The target is a secreted protein from Actinomycetes, possibly represented here by a single domain.

Target sequence: MRKLGTLVTSLGLLALGAAFPSTAQAAPQQGYYCDQTWSQTGRDGYVRAWSGFDCTGTLLGAAYDNDLSWGDQGGAFQNRDAYEVKSVMNNGYVGGRDVVAFYEIHNSGASYVCLSPYELYADDITDNHFTSGAPVNHIAFHRWMTAADCAGNSWLT

Starting binder sequence: VTIEEVKAMLERLVKKNERRGQFLLERFERILRENENGSPSDKASFEERLRETAALARKAARRQ

Computed backbone of the complex, before any changes:
């Protein structure tokens, strides 16, 4: 196995010698763009959602508080956001109610999935499951809660 | 986490995922440079950004 100690040097040479076209053809599920977005936003107290994987596409909204219906008008998430969402980010401050629970069914607390402030984001929610076992292919609403409230439950990764 | 621990994590990550590893290594180096030029009052911010870089590296290592 060769050491990768020369990769830092190779980065400098790649930046100087070969300008690859920036056509990101289709690798949104690698987490690369979510990493960039986190580096620009950090912890500012919001939960965010995007219509594309890997924090790409349209920013559907950013909520500081709970949003008890993503499908209604009003609040940070509205209209079709419940069904367009593909990736989410927990930019919440650490402490207190710093976990975001995303719920499957409007007006029901029975099925949800949690995103830890230490997991940071889920670049593809659709390969995760609610506590019901259903795939996370839509989000009806969200609430901020404590880690204890989510202990032993389903967690987004 | 320590600087040495994060560096080791990122060196391993580059072997598994060169693109994400290189981006996070560049972030790490930037955080170190900014810390060298910062005041003592910025120590908590540096430590938080170091912890965040470690979290990003762990997440990338899980291949999310």
């Amino acid at each position: 196995m060769r050491k990768l100690g020369t990769l830092v040097t190779s980065l400098g040479l790649l930046a100087l010698g070969a300008a690859f076209p920036s056509t990101a053809q289709a690798a949104p599920q690698q987490g690369y763009y979510c990493d960039q977005t986190w580096s620009q936003t950090g912890r500012d107290g919001y939960v965010r959602a995007w219509s594309g994987f890997d924090c790409t596409g349209t920013l559907l909204g950013a909520a500081y508080d709970n949003d008890l219906s993503w499908g209604d008008q009003g609040g940070a998430f509205q209209n079709r956001d419940a069904y367009e969402v593909k990736s989410v980010m927990n930019n919440g401050y650490v402490g207190g109610r710093d976990v975001v629970a995303f719920y499957e069914i409007h007006n029901s607390g029975a099925s949800y999935v949690c995103l830890s402030p230490y997991e940071l984001y889920a670049d593809d929610i659709t390969d995760n499951h609610f506590t019901s076992g259903a795939p996370v292919n839509h989000i009806a609403f969200h609430r901020w809660m404590t880690a204890a409230d989510c202990a032993g439950n389903s967690w987004l990764t | 986490v320590t600087i040495e621990e994060v560096k080791a994590m990122l060196e391993r990550l580059v072997k598994k995922n060169e693109r994400r590893g290189q981006f996070l290594l560049e972030r790490f180096e930037r955080i170190l440079r900014e810390n060298e030029n910062g005041s003592p009052s910025d120590k908590a911010s540096f430590e938080e950004r170091l912890r965040e870089t470690a979290a990003l590296a762990r997440k990338a290592a899980r291949r999310q």

All structures here are computed, and each verdict on binding is a prediction drawn from the modelled interface rather than a measurement.

## Design 1: position 20

Lysine in place of Arg20, in the binder's second helix, is predicted to diminish binding. The replacement keeps the positive charge but offers fewer ways to donate hydrogen bonds. Neither version docks reliably, so no contact explains the result, and the starting design is kept.

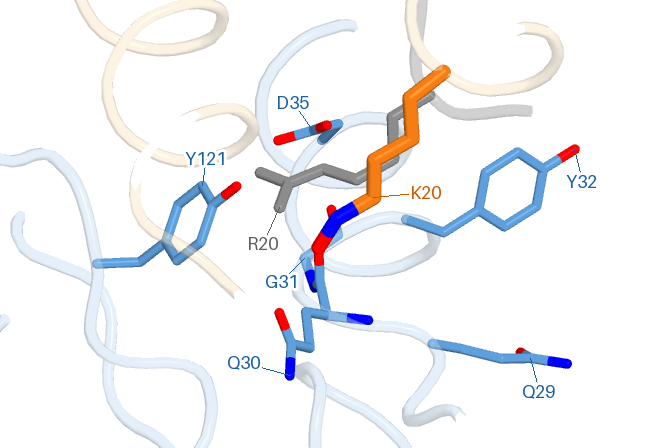
Lysine in place of Arg20 near target Gly31, Tyr32, Asp35 and Tyr121, with the old side chain gray, the new one orange and target residues blue. The close-ups each come from a single predicted structure, whose polar contacts are dashed; the text follows the consensus of the predictions, so the two can differ.

## Design 2: positions 22 and 56

With lysine in place of Gln22 in the second helix and glutamate in place of Leu56 in the third, predicted binding is reduced. Both introduce charge, but the binder's placement remains uncertain and neither can be singled out. Both are dropped.

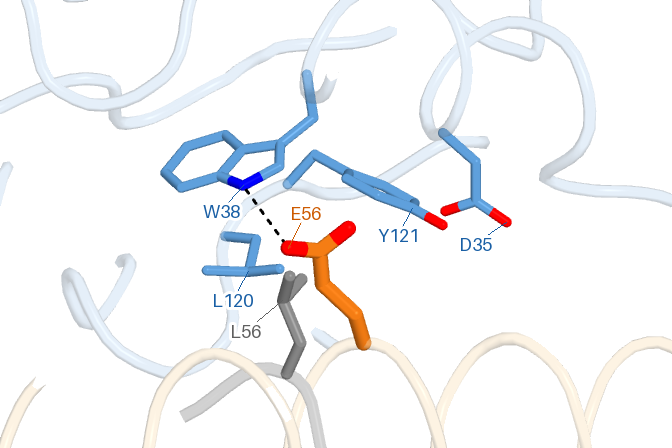
Glutamate in place of Leu56, with target Asp35, Trp38, Leu120 and Tyr121.

## Design 3: positions 18 and 20

A design with methionine in place of Glu18 and glutamine in place of Arg20 is predicted to bind worse than the start. Two charged residues of the second helix become neutral, again without a dependable model of the complex to interpret. The starting design stands.

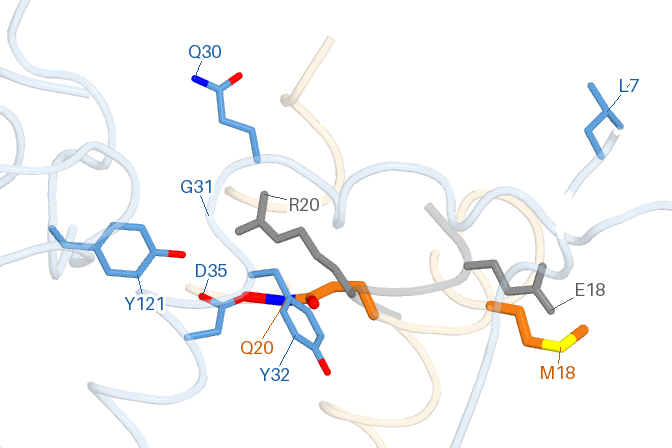
Methionine in place of Glu18 and glutamine in place of Arg20, with target Leu7, Gln30, Tyr32, Asp35 and Tyr121.

## Design 4: position 23

Leucine in place of Phe23 is predicted to boost binding. The binder now adopts a well-defined position, with Leu23 of the second helix resting against the target's helical residues Tyr32, Asp35 and Gln36. A compact, flexible hydrophobic side chain may settle here more readily than a rigid ring, although the uncertain starting model prevents a direct comparison. This becomes the best design so far.

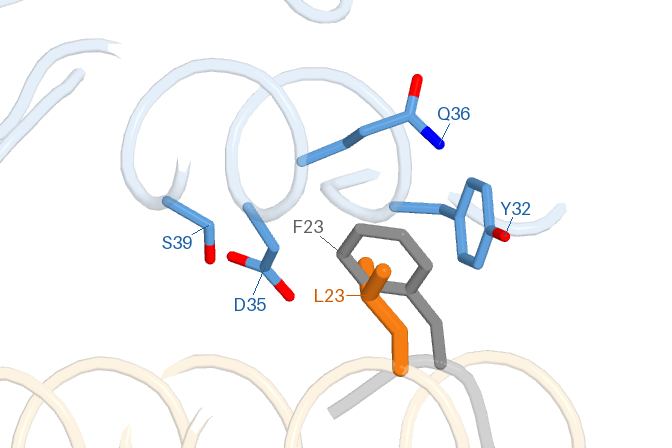
Leucine in place of Phe23, with target Tyr32, Asp35, Gln36 and Ser39.

## Design 5: positions 20 and 23

Leucine in place of Arg20, together with glutamine in place of Leu23, is predicted to destabilize the complex severely. In the best design so far, Arg20 forms a salt bridge with target Asp35, hydrogen bonds to Tyr121 and the Gln30 backbone, and lies against Gly31 and Tyr32. Leucine cannot supply those polar interactions, while glutamine makes position 23 less hydrophobic. Either could explain why the binder no longer docks reliably, and neither is retained.

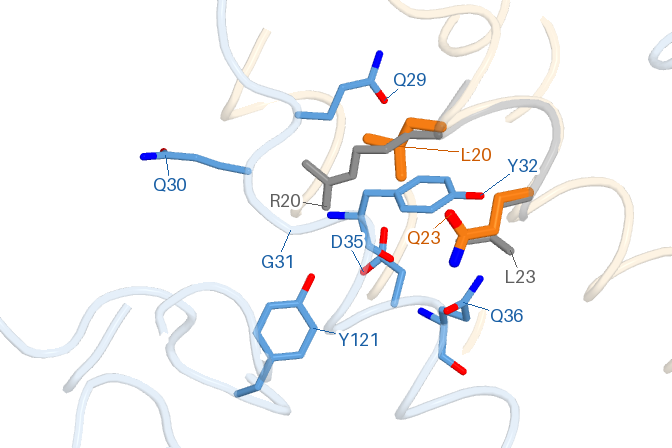
Leucine in place of Arg20 and glutamine in place of Leu23, overlaid on the earlier pose beside target Tyr32, Asp35, Gln36 and Tyr121.

## Design 6: position 56

Methionine in place of Leu56 is expected to enhance affinity. Both side chains reach from the third helix to target Asp35, Trp38 and Leu120, and the binder's Leu23 actually loses touch with Asp35. The contacts therefore do not explain the gain, though unbranched methionine may mould itself better to this largely hydrophobic patch. Met56 is carried forward.

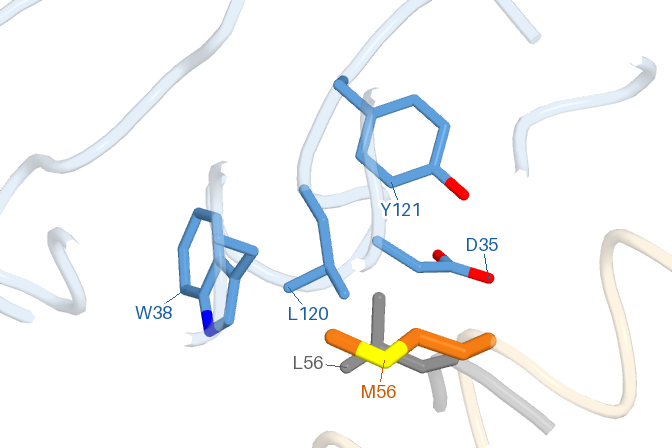
Methionine in place of Leu56, with target Asp35, Trp38, Leu120 and Tyr121.

## Design 7: position 62

Predicted binding is sharply reduced by leucine in place of Arg62. The arginine, near the end of the third helix, pairs with Glu119 in a target loop, whereas leucine finds no lasting partner. The binder also shifts: its Arg20, Leu23 and Leu24 lose contact with target Tyr121, Gln36 and Asp35, respectively. The salt bridge thus appears to help position both helices, and Arg62 stays.

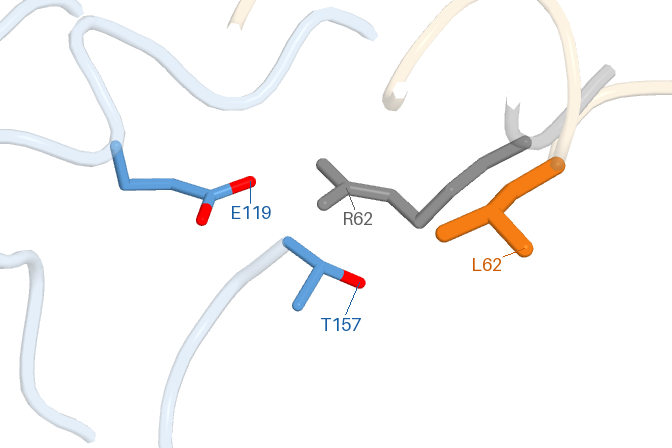
Leucine in place of Arg62, with target Glu119 and Thr157.

## Design 8: positions 24 and 62

Combining glutamate in place of Leu24 with leucine in place of Arg62 gives a design predicted to bind far worse than the best so far. Leu24 lies against target Asp35, so glutamate would bring like charges together. Removing Arg62 is already costly alone, but here no clear docking position survives, suggesting that Glu24 adds to the disruption. Both replacements are discarded.

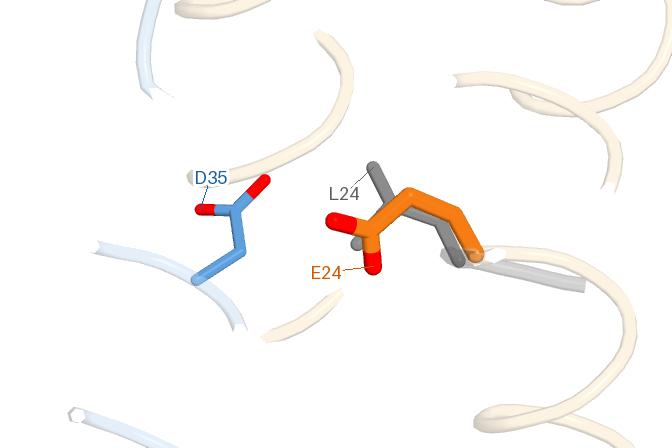
Glutamate in place of Leu24, overlaid on the earlier pose beside target Asp35.

## Design 9: positions 19 and 27

Methionine in place of Arg19 and lysine in place of Arg27, both in the second helix, are together expected to reduce affinity. Met19 still touches target Tyr32 and reaches Pro28 and Gln29, but lacks the arginine's hydrogen bond to Tyr33. Lys27 only grazes target Ser39, to which Arg27 hydrogen bonds. The added packing, including renewed contact between binder Leu23 and target Asp35, apparently fails to compensate, and the pair is set aside.

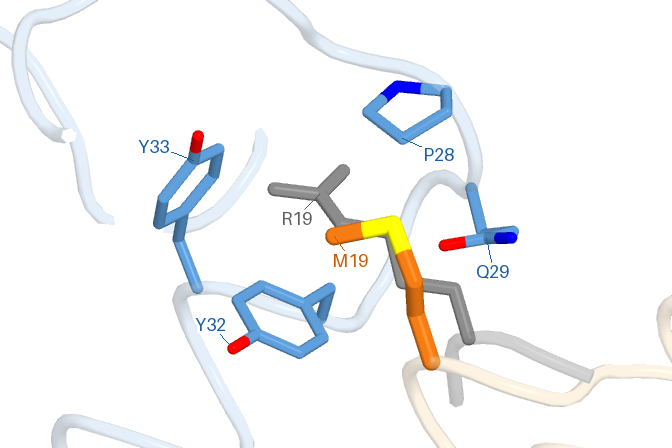
Methionine in place of Arg19, with target Pro28, Gln29, Tyr32 and Tyr33.

## Design 10: position 24

Phenylalanine in place of Leu24 is predicted to diminish binding greatly. Leucine fits against target Asp35, but with phenylalanine the binder has no reliable placement. Both are hydrophobic, so the ring's size or shape is the likelier problem. Leu24 remains.

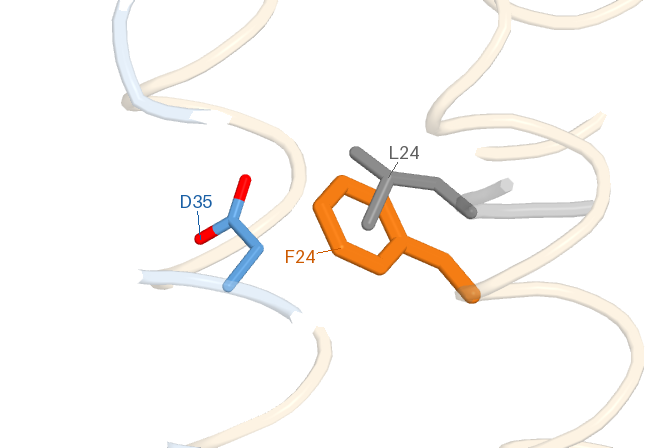
Phenylalanine in place of Leu24, with target Asp35.

## Design 11: positions 27 and 59

With lysine in place of Arg27 and glutamate in place of Lys59, the complex is predicted to be strongly destabilized. Lys59, in the third helix, forms a salt bridge with target Glu119 and both packs against Tyr121 and hydrogen bonds to its backbone. Glutamate would repel Glu119 and could not donate that bond. The docking becomes uncertain, and since it survives Lys27 in design 9, the charge reversal is the stronger suspect. Neither replacement is kept.

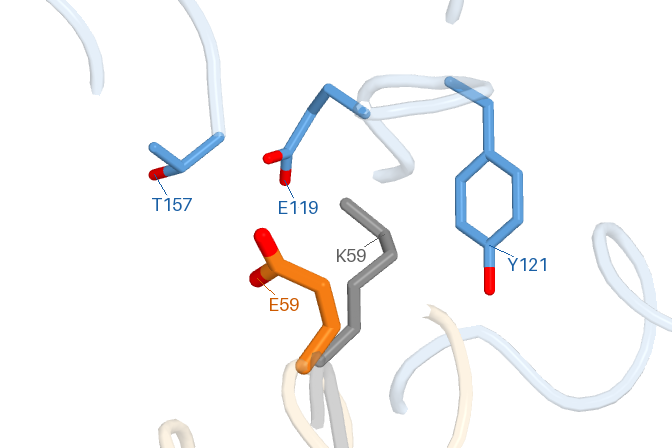
Glutamate in place of Lys59, overlaid on the earlier pose beside target Glu119, Tyr121 and Thr157.

## Design 12: positions 19 and 52

Lysine in place of Arg19 and aspartate in place of Glu52 are predicted to boost binding substantially. Lys19 stays against target Tyr32 without the hydrogen bond to Tyr33. Asp52, in the third helix, preserves the salt bridge with target Arg43 and the packing against Trp38, losing a hydrogen bond to Trp38 but gaining contact with Leu120. Elsewhere, binder Leu23 regains target Asp35, and binder Glu48 loses its salt bridge with Arg43. Shorter side chains may allow a closer fit, but the credit cannot be divided. Both enter the best design so far.

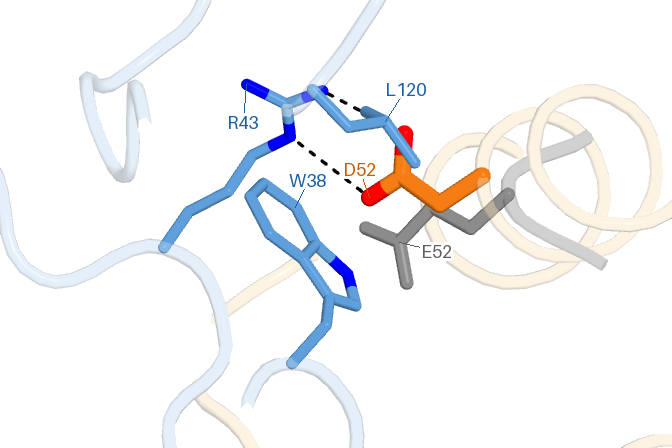
Aspartate in place of Glu52, with target Trp38, Arg43 and Leu120.

## Design 13: positions 52 and 56

Glutamate in place of Asp52, with isoleucine in place of Met56, is expected to reduce affinity markedly. Both positions face target Trp38 and Leu120, and after the change the binder's placement is unresolved. Earlier designs dock with Glu52, so suspicion falls on isoleucine, which branches closer to the backbone than leucine or methionine and may fit poorly. Asp52 and Met56 are retained.

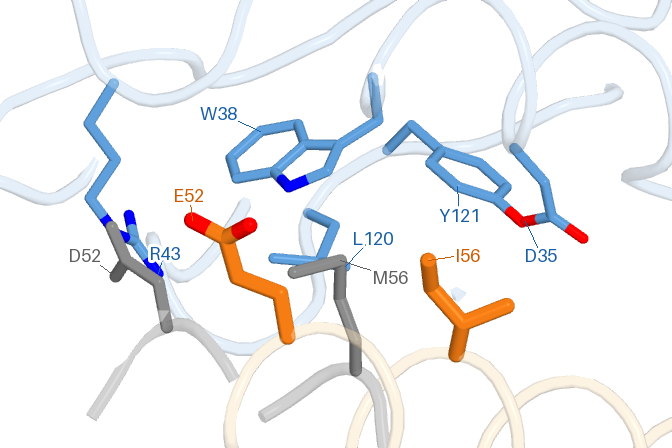
Glutamate in place of Asp52 and isoleucine in place of Met56, with target Asp35, Trp38, Arg43 and Leu120.

## Design 14: positions 17 and 23

Predicted binding is reduced with serine in place of Asn17 and tryptophan in place of Leu23. Ser17, in a binder loop, brushes target Gln29, where asparagine has no steady partner. Trp23 meets Tyr32, Asp35 and Gln36 just as leucine does, and binder Arg27, Arg51 and Arg63 add contacts with target Ser39, Tyr118 and Asp127, respectively. These contacts do not explain the decline, although a poorly fitting ring would echo Phe23. Both replacements are dropped.

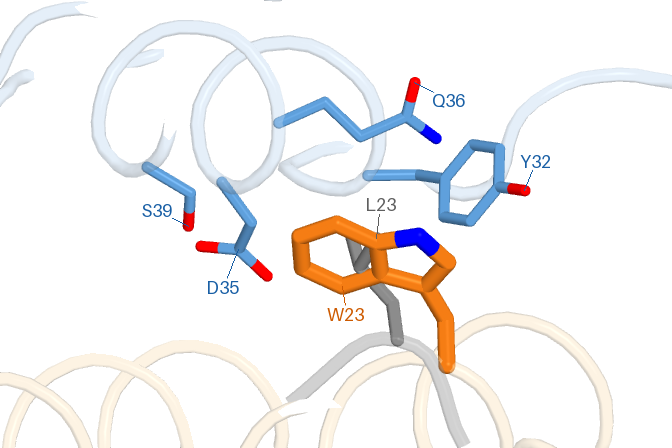
Tryptophan in place of Leu23, with target Tyr32, Asp35, Gln36 and Ser39.

## Design 15: positions 20 and 61

Histidine in place of Arg20 and leucine in place of Ala61 are together predicted to stabilize the complex. His20 keeps the packing against target Gly31 and Tyr32 and exchanges the salt bridge with Asp35 for a hydrogen bond, giving up the bonds to Gln30 and Tyr121. Neither residue at position 61, in the third helix, holds a steady target contact, though binder Arg51 now rests on target Tyr118. Histidine may fit more compactly, or leucine may act indirectly through the binder's fold. Both are carried forward.

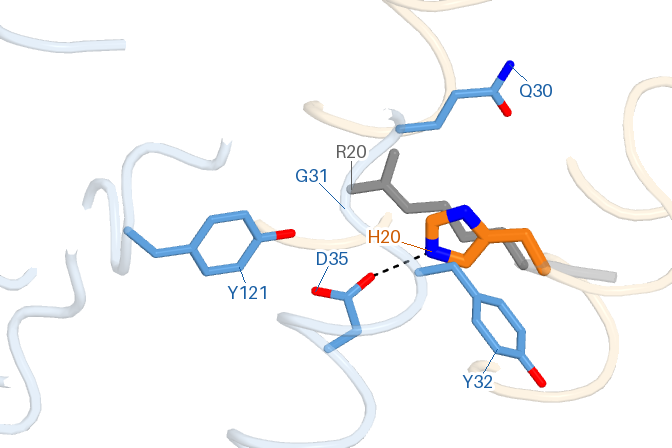
Histidine in place of Arg20, with target Gln30, Gly31, Tyr32, Asp35 and Tyr121.

## Design 16: position 51

With tryptophan in place of Arg51, predicted binding is essentially unchanged. Either side chain lies against target Tyr118, suggesting that this third-helix position offers packing without needing a charge. Binder Lys59 gains a hydrogen bond to the target's Glu119 backbone, with no evident benefit, and Arg51 is kept.

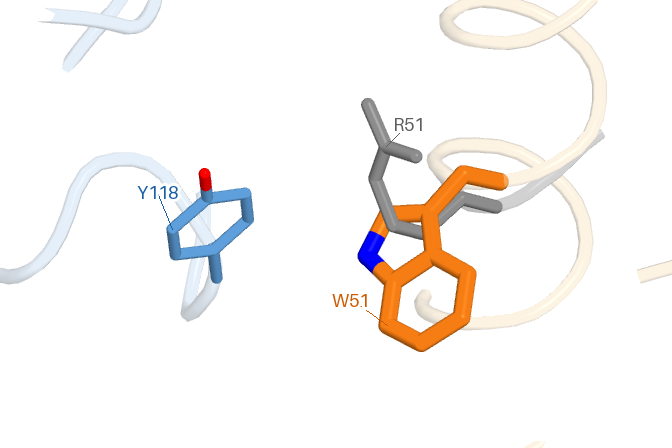
Tryptophan in place of Arg51, with target Tyr118.

## What the target wants from a binder

The best overall is design 15, which carries Lys19, His20, Leu23, Asp52, Met56 and Leu61. It docks in a well-defined way and is predicted to bind far better than the start.

Final binder sequence: VTIEEVKAMLERLVKKNEKHGQLLLERFERILRENENGSPSDKASFEERLRDTAAMARKALRRQ

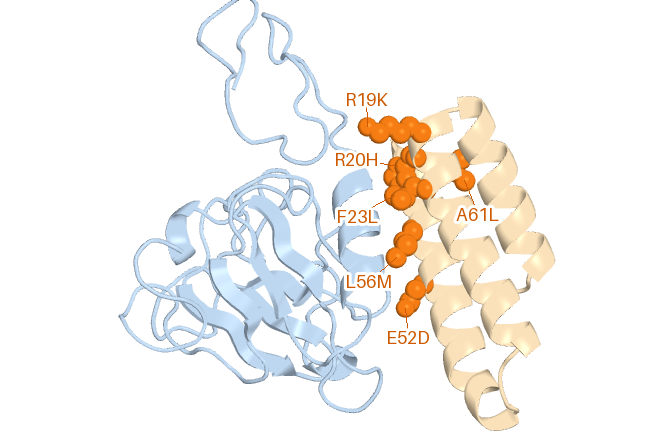
The whole final complex, with the target pale blue, the binder pale orange and side chains that differ from the start as orange spheres.

Along the binder's second helix, the predictions favor leucines at positions 23 and 24 against the target helix bearing Tyr32, Asp35 and Gln36. Lys19 and His20 pack against target Tyr32, with His20 also hydrogen bonding to Asp35, and Arg27 bonds to target Ser39. Histidine at 20, like lysine at 19 and aspartate at 52, is supported only as part of a pair.

Along the third helix, they favor flexible, hydrophobic Met56 against target Trp38 and Leu120, with Ala55 also touching Leu120, and complementary charges around this patch. Binder Asp52 pairs with target Arg43, Lys59 and Arg62 with Glu119, and Arg63 with Asp123. Position 51 accepts either arginine or tryptophan.

The predictions most clearly disfavor phenylalanine at 23 or 24 and trading Arg62 for leucine. Less certainly, because the evidence comes from paired replacements, they argue against tryptophan or glutamine at 23, leucine at 20, lysine at 27, isoleucine at 56, and glutamate at 24, 56 or 59, which face the target's own acidic residues.